Side-chain swaps in a nanobody against a Robiginitalea sorting domain

The target was a secretion system C-terminal sorting domain-containing protein from Robiginitalea, and the sequence may represent only one of its domains. The site was a face of beta strands and adjoining loops, where nonpolar side chains lay among lysines and arginines. The binder was a nanobody (VHH) of 124 residues.

Target sequence: MKQIYLLLFFMGTFGLAAQQTDAVAGSGEARIRLHPNPATANVVYIESDSAAPKTVRVYDLFGKVVLERRLSGDALAIDLLVPGVYMVRVEQKGRYATKKLVVR

Starting nanobody: QVQLVESGGGLVQAGDSLTLSCAASGRTSSIFLMGWFRQHPGKEREFVASIFWSDGDTYYADSVKGRFTISRDDVKNMVYLQMNSLKPEDTAVYYCAAVIEEGGTLPLGDYLYWGQGTQVTVSS

Predicted structure:
Amino acid sequence: MKQIYLLLFFMGTFGLAAQQTDAVAGSGEARIRLHPNPATANVVYIESDSAAPKTVRVYDLFGKVVLERRLSGDALAIDLLVPGVYMVRVEQKGRYATKKLVVR
Amino acid sequence: QVQLVESGGGLVQAGDSLTLSCAASGRTSSIFLMGWFRQHPGKEREFVASIFWSDGDTYYADSVKGRFTISRDDVKNMVYLQMNSLKPEDTAVYYCAAVIEEGGTLPLGDYLYWGQGTQVTVSS
């Protein structure tokens, strides 16, 4: 069971290796804000400096993907998430950011 | 690109305490969180504890709450697991894990790194 979580964590998308040089801190990272956090309602907002679409994956602490969405705006519906702690990975324009999300 | 080395495992008696250490080296500039998993014989790895690098918040599996404490030294990129009131059920190989946030397009699998494991054996 938990190895399946780890396998799903490992079986995330193969990234484009050609952009590995953009992994320098701050220069290759999507600049996002995630709010409210803690979240107490059914929506959180993922804001960035770009209007480009965002691909969002939400992981539990065991590494399982529990929500995946492509957003054209900032609103992420989280009504399917039970209270807990999550990792939110956001991809936008080939850049990534990871944020902790606390759902209450 | 990140190496994790656990230490501090050993054989102890039920009720004893033990501290595990994990050193991270290599590309450690963007640690997102570090933590511990354990694997009982013939079973899959299970979550034990984690600590987020940005705020120091800690999280624990229910089976270890109140007995185990995770802490960190973010200058040395070290994480520690203080294990008190050990039980035979805590016998497992303990693995350090790290999630490293990399900018750009790296696949998610490159964000998660594992140590080699350290054996903890608790005799009754």

Residues are numbered sequentially along each chain, without an antibody numbering scheme. All structures and outcomes were computed from predicted interfaces, and none was measured. Each round made one swap in the baseline, the best design up to that point.

1. Leu33Thr altered a CDR1 residue that lay against the target's Met87. The prediction was essentially no change in binding. Threonine only grazed the methionine, but the nanobody shifted and its framework Phe37 reached the target's Leu61. The new contact may have offset the weakened one, or Leu33 may have contributed little to begin with. The starting design remained the baseline.

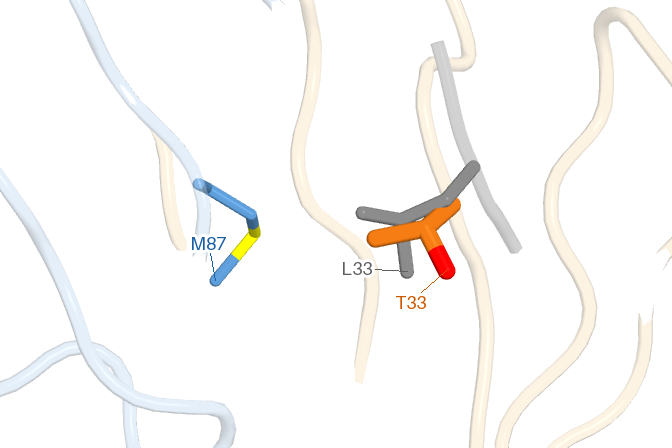
Leu33Thr beside the target's Met87, with the old side chain gray, the new one orange and target residues blue. Throughout, dashed lines are the polar contacts of just the one model drawn; the text counts only contacts that most of the models share.

2. Tyr111Leu replaced a CDR3 ring that rested on the target's Arg89. The variant was predicted to perform better than the baseline, and the swap was carried forward. Leucine lay against the same arginine, in a shifted pose. An arginine offers a nonpolar stem as well as a charge, and the smaller side chain may have let the loop settle more comfortably against it.

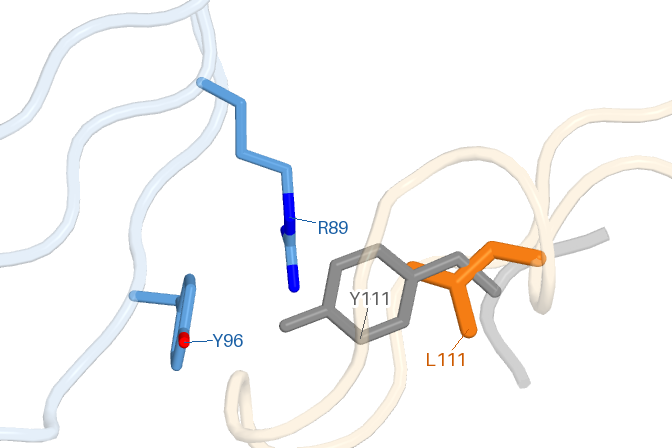
Tyr111Leu with the target's Arg89 and Tyr96.

3. Phe52Leu changed a CDR2 residue in contact with the target's Leu61, Val85 and Lys100. Under this swap, predicted affinity fell steeply. The model could not place the nanobody reliably, so there were no new contacts to read. Leucine kept the nonpolar character, which suggested that the reach and flat shape of the ring also mattered.

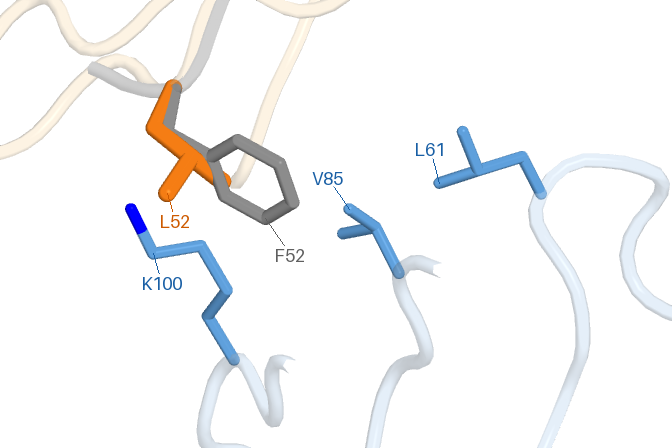
Phe52Leu laid onto the baseline's pose, with the target's Leu61, Val85 and Lys100.

4. Asp55Phe exchanged a CDR2 carboxylate, salt-bridged to the target's Lys100, for an aromatic ring. For modelled binding, this was strongly detrimental, and no dependable pose emerged. The likely cause was the loss of charge pairing, for which the neighboring binder Asp57 apparently could not compensate, although the added bulk could also have interfered.

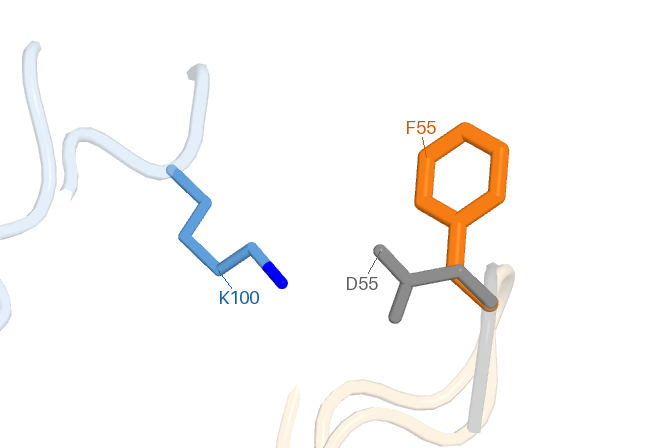
Asp55Phe laid onto the baseline's pose, with the target's Lys100.

5. Leu112Phe enlarged a CDR3 residue that had no consistent contact with the target. The result was a much better predicted binder, which became the baseline. The ring lay on the target's Phe62 and Gly63, and the pose adjusted. Binder Phe52 gained contact with Met87, and the backbone of binder Ile100 hydrogen-bonded to Arg89, while binder Leu33 and Leu108 lost their packing on the target's Met87 and Tyr59, respectively. An aromatic neighbor and a glycine's exposed backbone both suit a flat ring, which probably anchored the new arrangement.

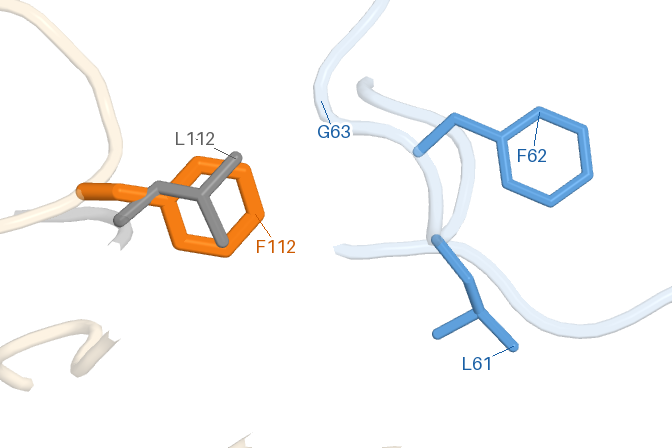
Leu112Phe with the target's Leu61, Phe62 and Gly63.

6. Phe32Glu put an acid in place of a CDR1 ring that spanned the target's Met87, Thr98, Lys99 and Lys100. The variant performed worse than the baseline in the prediction. Glutamate touched Lys99 and hydrogen-bonded to the backbone of Lys100, but no longer covered Met87 or Thr98. The pose moved, and the backbone of binder Ile100 lost its bonds to Arg89 and Thr98. A new salt bridge from binder Glu101 to Lys99 apparently did not repay those losses.

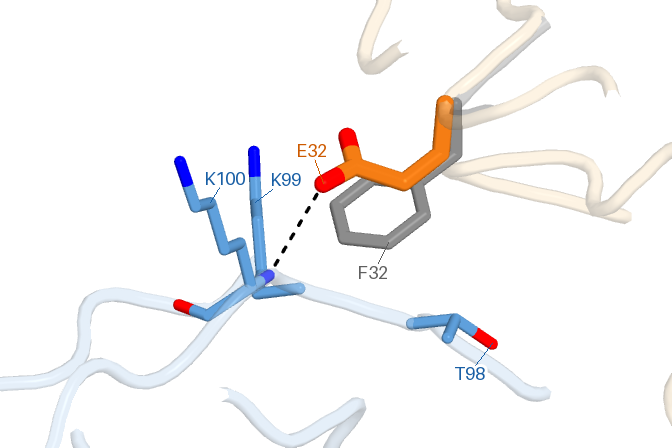
Phe32Glu with the target's Thr98, Lys99 and Lys100, the old binder laid onto the new pose.

7. Leu33Glu brought a charge to a position that now only brushed the target's Leu61 and Met87. Computed affinity dropped sharply, and the complex had no trustworthy pose. Since threonine had been tolerated in the earlier baseline, lost leucine packing seemed an insufficient explanation. More probably, a carboxylate was costly to shield from water beside these nonpolar residues.

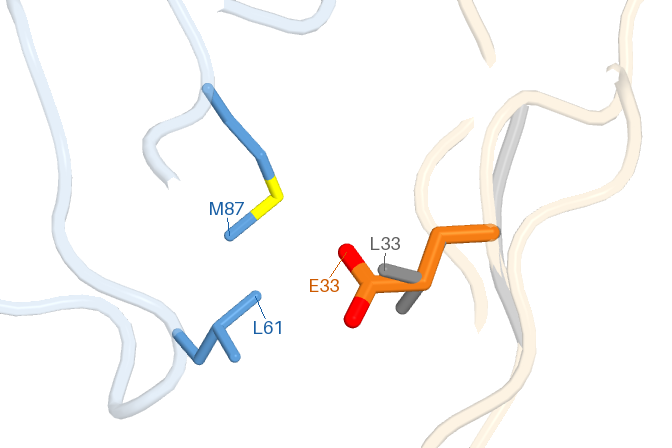
Leu33Glu laid onto the baseline's pose, with the target's Leu61 and Met87.

8. Phe112Met substituted a flexible chain for the ring on the target's Phe62 and Gly63. The swap was predicted to be highly detrimental to binding. Methionine touched Leu61 and Phe62 but left Gly63, and the nanobody moved, giving up the Phe52 contact with the target's Met87 and the Ile100 bond to its Arg89. Both had arrived with Phe112. As leucine had also been much inferior, the position seemed to need a ring's shape in addition to hydrophobicity.

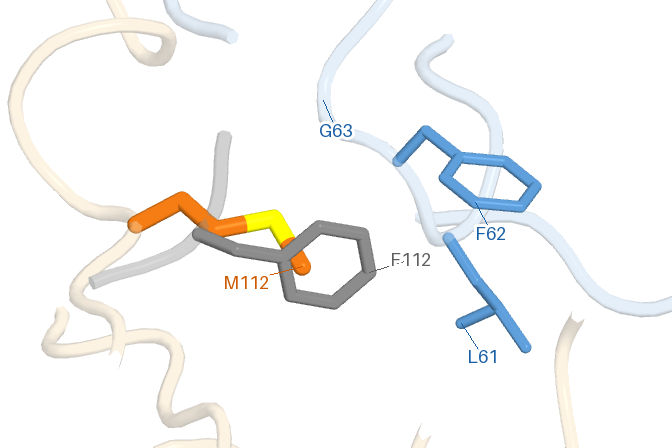
Phe112Met with the target's Leu61, Phe62 and Gly63, the old binder laid onto the new pose.

9. Phe52Tyr added a hydroxyl to the ring lying on the target's Leu61, Val85, Met87 and Lys100. The model indicated a worse binder. Of those partners, tyrosine kept only Lys100, and binder Phe112 also lost contact with the target's Phe62. The polar tip probably fitted the nonpolar patch poorly and displaced the ring from it.

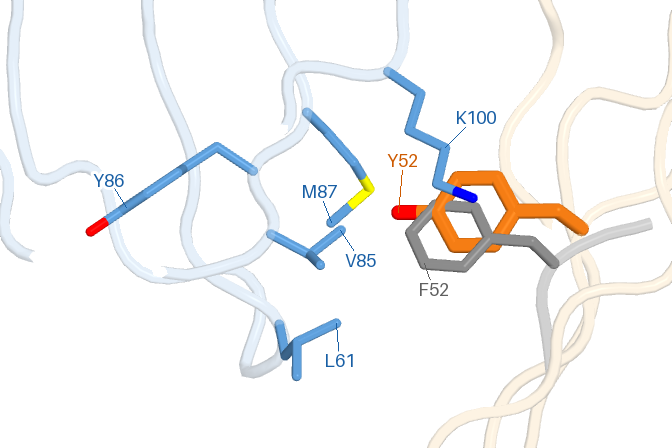
Phe52Tyr with the target's Leu61, Val85, Tyr86, Met87 and Lys100.

10. Glu102Pro altered a CDR3 residue that made only glancing contact with the target's Tyr96. Against the target, the variant was expected to perform worse than the baseline. Proline skimmed Glu29 and Tyr96, while the backbone of binder Ile100 and Glu101 lost hydrogen bonds to Thr98, and Ile100 its bond to Arg89. Proline restricts the main chain, and it probably bent this stretch away from the target's strand.

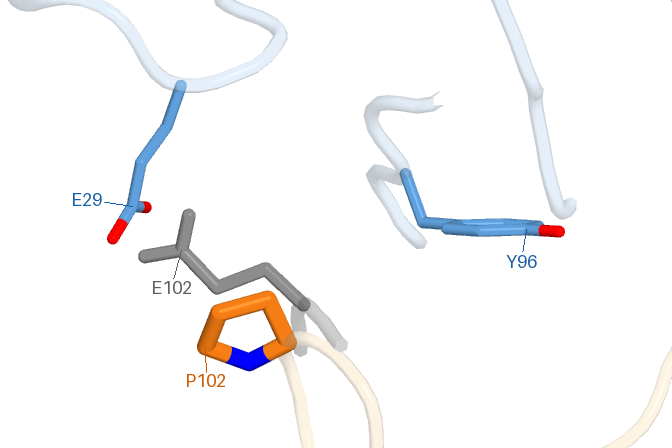
Glu102Pro with the target's Glu29 and Tyr96.

11. Phe32Val put a short, branched side chain where the ring covered the target's Met87 and Thr98 through Lys100. Predicted affinity went down. Valine scarcely reached Thr98, and binder Ile100 again lost its backbone bonds, although binder Val99 and Glu101 found new contacts. The resemblance to the glutamate variant suggested that the missing ring was the common cause, and that it helped hold CDR3 in place.

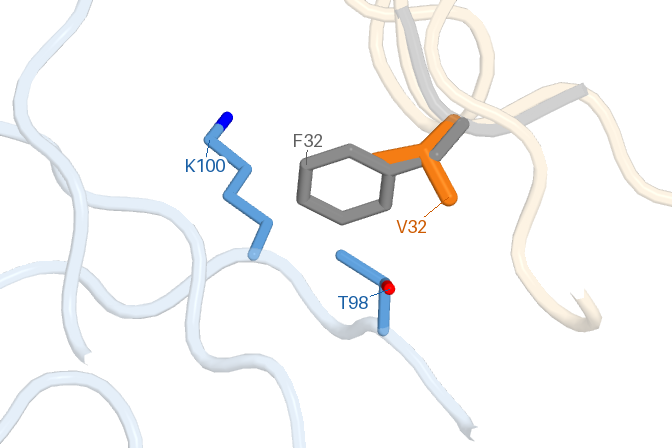
Phe32Val with the target's Thr98 and Lys100, the old binder laid onto the new pose.

12. Phe52Asn set a small amide in the position facing the target's Leu61, Val85, Met87 and Lys100. For predicted binding, it was severely detrimental. As with leucine, no convincing pose was found. Asparagine presumably lacked both the breadth to cover the patch and the nonpolar surface to match it.

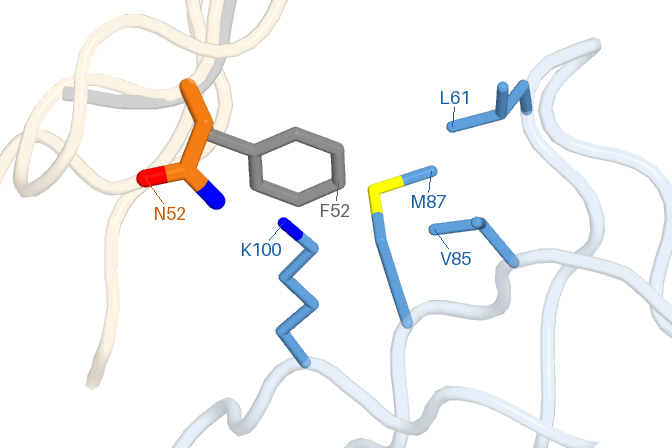
Phe52Asn laid onto the baseline's pose, with the target's Leu61, Val85, Met87 and Lys100.

13. Phe52Trp offered a larger ring to the same target residues, Leu61, Val85, Met87 and Lys100. It gave a far worse binder in the model. Yet tryptophan touched them all, and binder Leu33 regained its packing on Met87, so the contacts did not explain the result. With smaller, larger and more polar replacements all faring worse, a close fit to phenylalanine was a reasonable inference.

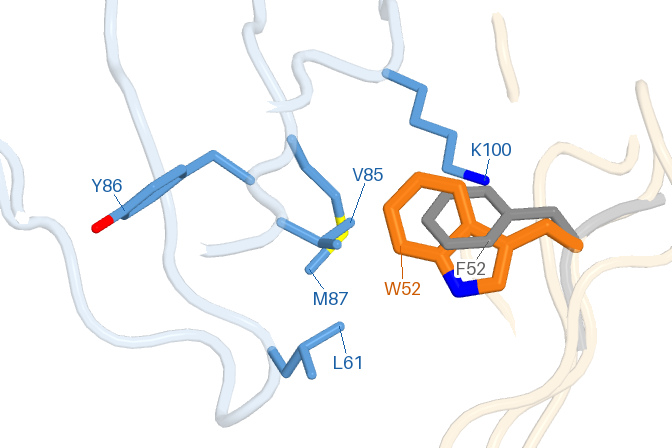
Phe52Trp with the target's Leu61, Val85, Tyr86, Met87 and Lys100, the old binder laid onto the new pose.

14. Leu33Trp added bulk where leucine lightly touched the target's Leu61 and Met87. The variant's predicted performance fell below the baseline's. Tryptophan pressed on Met87, as binder Phe112 now also did, but the backbone bond from binder Ile100 to Thr98 disappeared. The large ring may have gained its contact by crowding the neighboring CDR3.

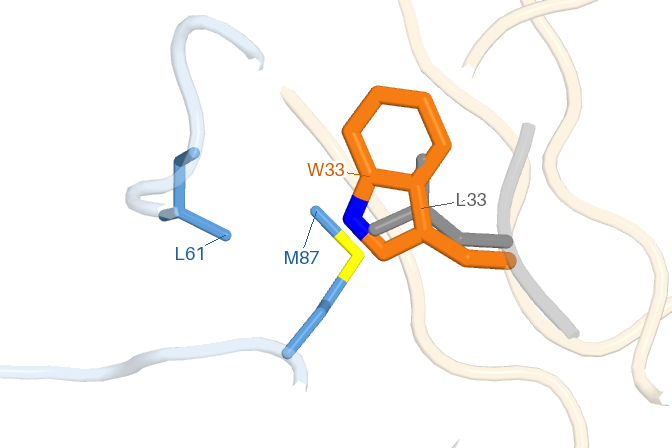
Leu33Trp with the target's Leu61 and Met87.

15. Leu111Glu changed a residue that by now lay on the target's Tyr59 and Met87. Under this swap, modelled affinity declined steeply. Glutamate kept Tyr59 but lost Met87, and formed no salt bridge with the nearby Arg89. The pose shifted, breaking backbone bonds from binder Ile100 and Glu101 to the target. The position apparently called for nonpolar packing despite the positive charge close by.

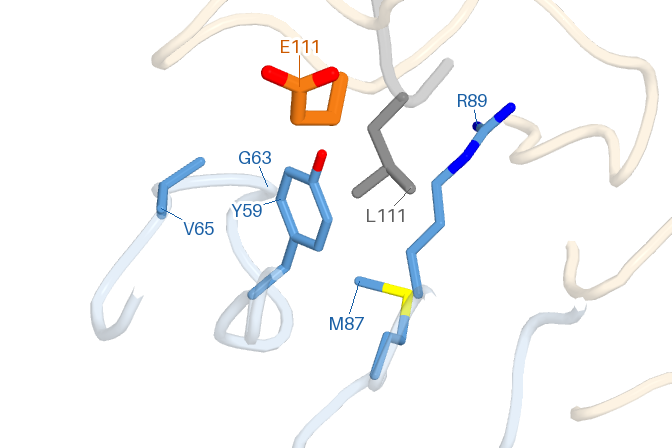
Leu111Glu with the target's Tyr59, Gly63, Val65, Met87 and Arg89.

16. Leu106Val shortened a CDR3 side chain that rested on the target's Tyr96. As far as predicted binding went, the swap was about neutral, and the baseline stood. Valine gave up Tyr96 and just reached Glu91, with no other contacts changing. The leucine's contact was probably peripheral and worth little.

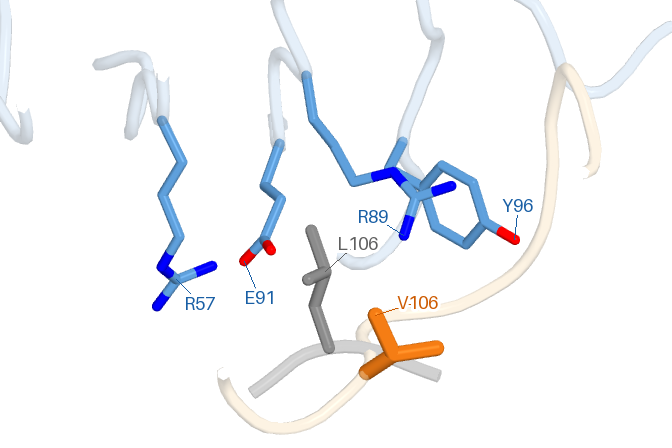
Leu106Val with the target's Arg57, Arg89, Glu91 and Tyr96.

17. Ile100Leu moved the branch point of a CDR3 residue whose backbone bonded to the target's Arg89 and Thr98. The outcome was a better predicted binder and a new baseline. Leu100 kept the Thr98 bond but lost the one to Arg89, and binder Glu101 gave up a bond to Thr98. Farther along the loop, Glu102 formed a salt bridge with the target's Arg95, and Thr105 settled on its Glu91 and Gly94. The benefit seemed indirect, with leucine perhaps freeing the main chain to seat the loop's tip.

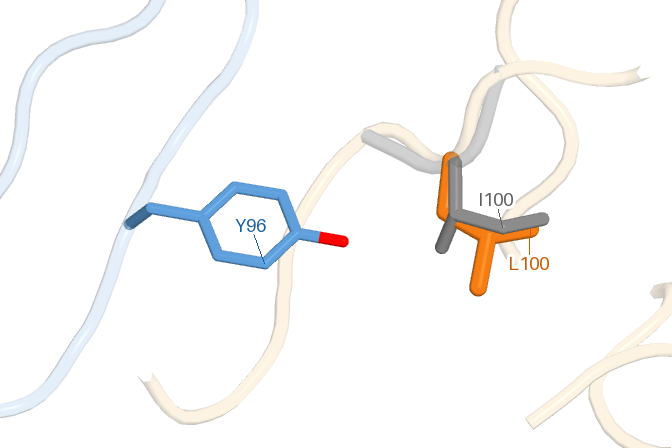
Ile100Leu with the target's Tyr96, the old binder laid onto the new pose.

18. Phe32Ser put a small polar group in place of the ring on the target's Met87, Thr98, Lys99 and Lys100. The variant was computed to perform far worse than the baseline. Serine made only faint contact with Thr98, and the pose changed. Despite new contacts elsewhere, binder Leu100, Glu102 and Thr105 lost their holds on Thr98, Arg95 and Glu91, respectively. Once more, the ring appeared to support CDR3 as well as cover the target.

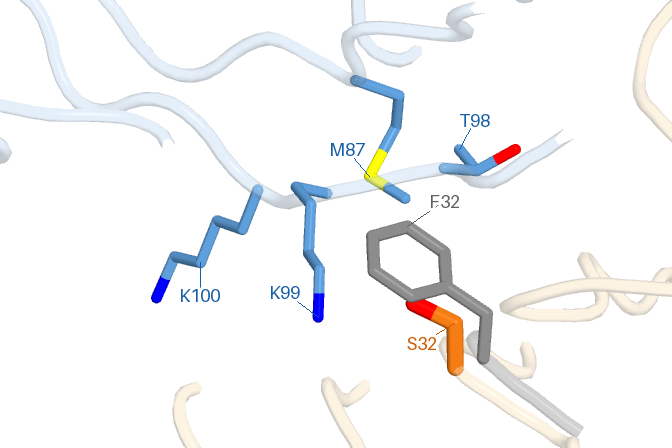
Phe32Ser with the target's Met87, Thr98, Lys99 and Lys100.

19. Gly103Tyr added a side chain to a CDR3 residue whose backbone was hydrogen-bonded to that of the target's Tyr96. Predicted affinity decreased. Tyrosine lay on Ala30 and Ala97 and bonded through its backbone to Arg95, but the Tyr96 pairing was gone. So were the salt bridge of binder Glu102 and the contacts of binder Thr105 with Glu91 and the Gly94 backbone. Glycine probably allowed a close approach or turn that tyrosine could not reproduce.

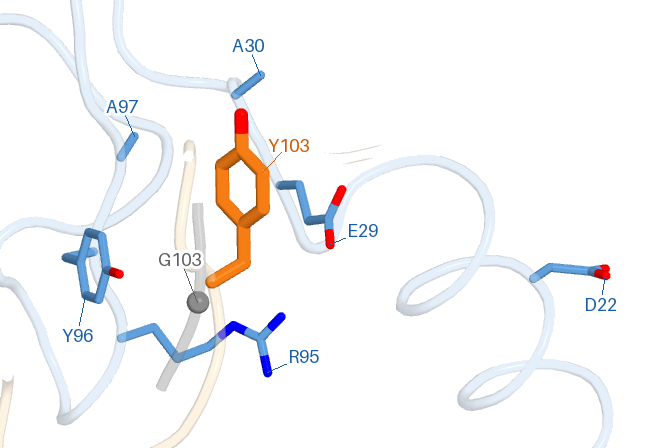
Gly103Tyr with the target's Asp22, Glu29, Ala30, Arg95, Tyr96 and Ala97.

The best design overall was that of round 17, carrying Tyr111Leu, Leu112Phe and Ile100Leu. It was predicted to bind far better than the starting nanobody, with a confidently modelled interface.

Final nanobody: QVQLVESGGGLVQAGDSLTLSCAASGRTSSIFLMGWFRQHPGKEREFVASIFWSDGDTYYADSVKGRFTISRDDVKNMVYLQMNSLKPEDTAVYYCAAVLEEGGTLPLGDLFYWGQGTQVTVSS

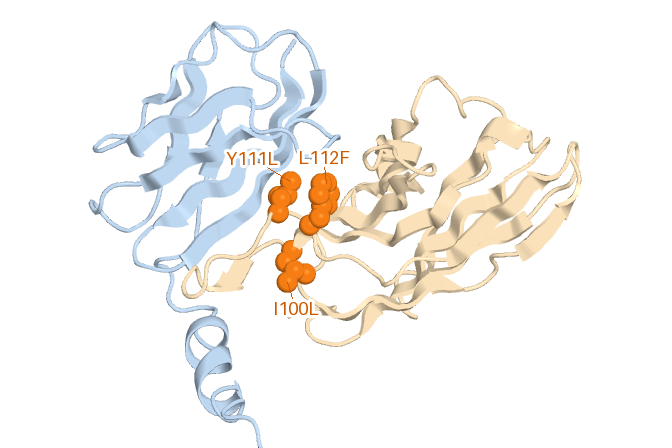
The whole final complex, with the target pale blue, the binder pale orange and the side chains that differ from the start as orange spheres.

The predictions favored a nonpolar interface built around binder phenylalanines. Phe32 covered the target's Met87 and Thr98 through Lys100, Phe52 fitted Leu61, Val85, Met87 and Lys100, and Phe112 lay on Phe62 and Gly63. Leucine suited binder position 111, against the target's Tyr59 and Met87. The binder's Phe37, Phe47 and Tyr59 added packing but were never varied.

Acidic side chains were favored where they met a basic partner directly, as binder Asp55 and the untested Asp57 did at Lys100, and Glu102 did at Arg95. CDR3 also paired its backbone with the target's Gly94, Tyr96 and Thr98, and did best with leucine at 100, no proline at 102 and glycine at 103. Binder positions 33 and 106 tolerated a modest reduction in size. The predictions argued against acids at binder positions 32, 33 and 111, against replacing the phenylalanines at 32, 52 and 112, and against added bulk that gained a local contact at the expense of CDR3's backbone bonds.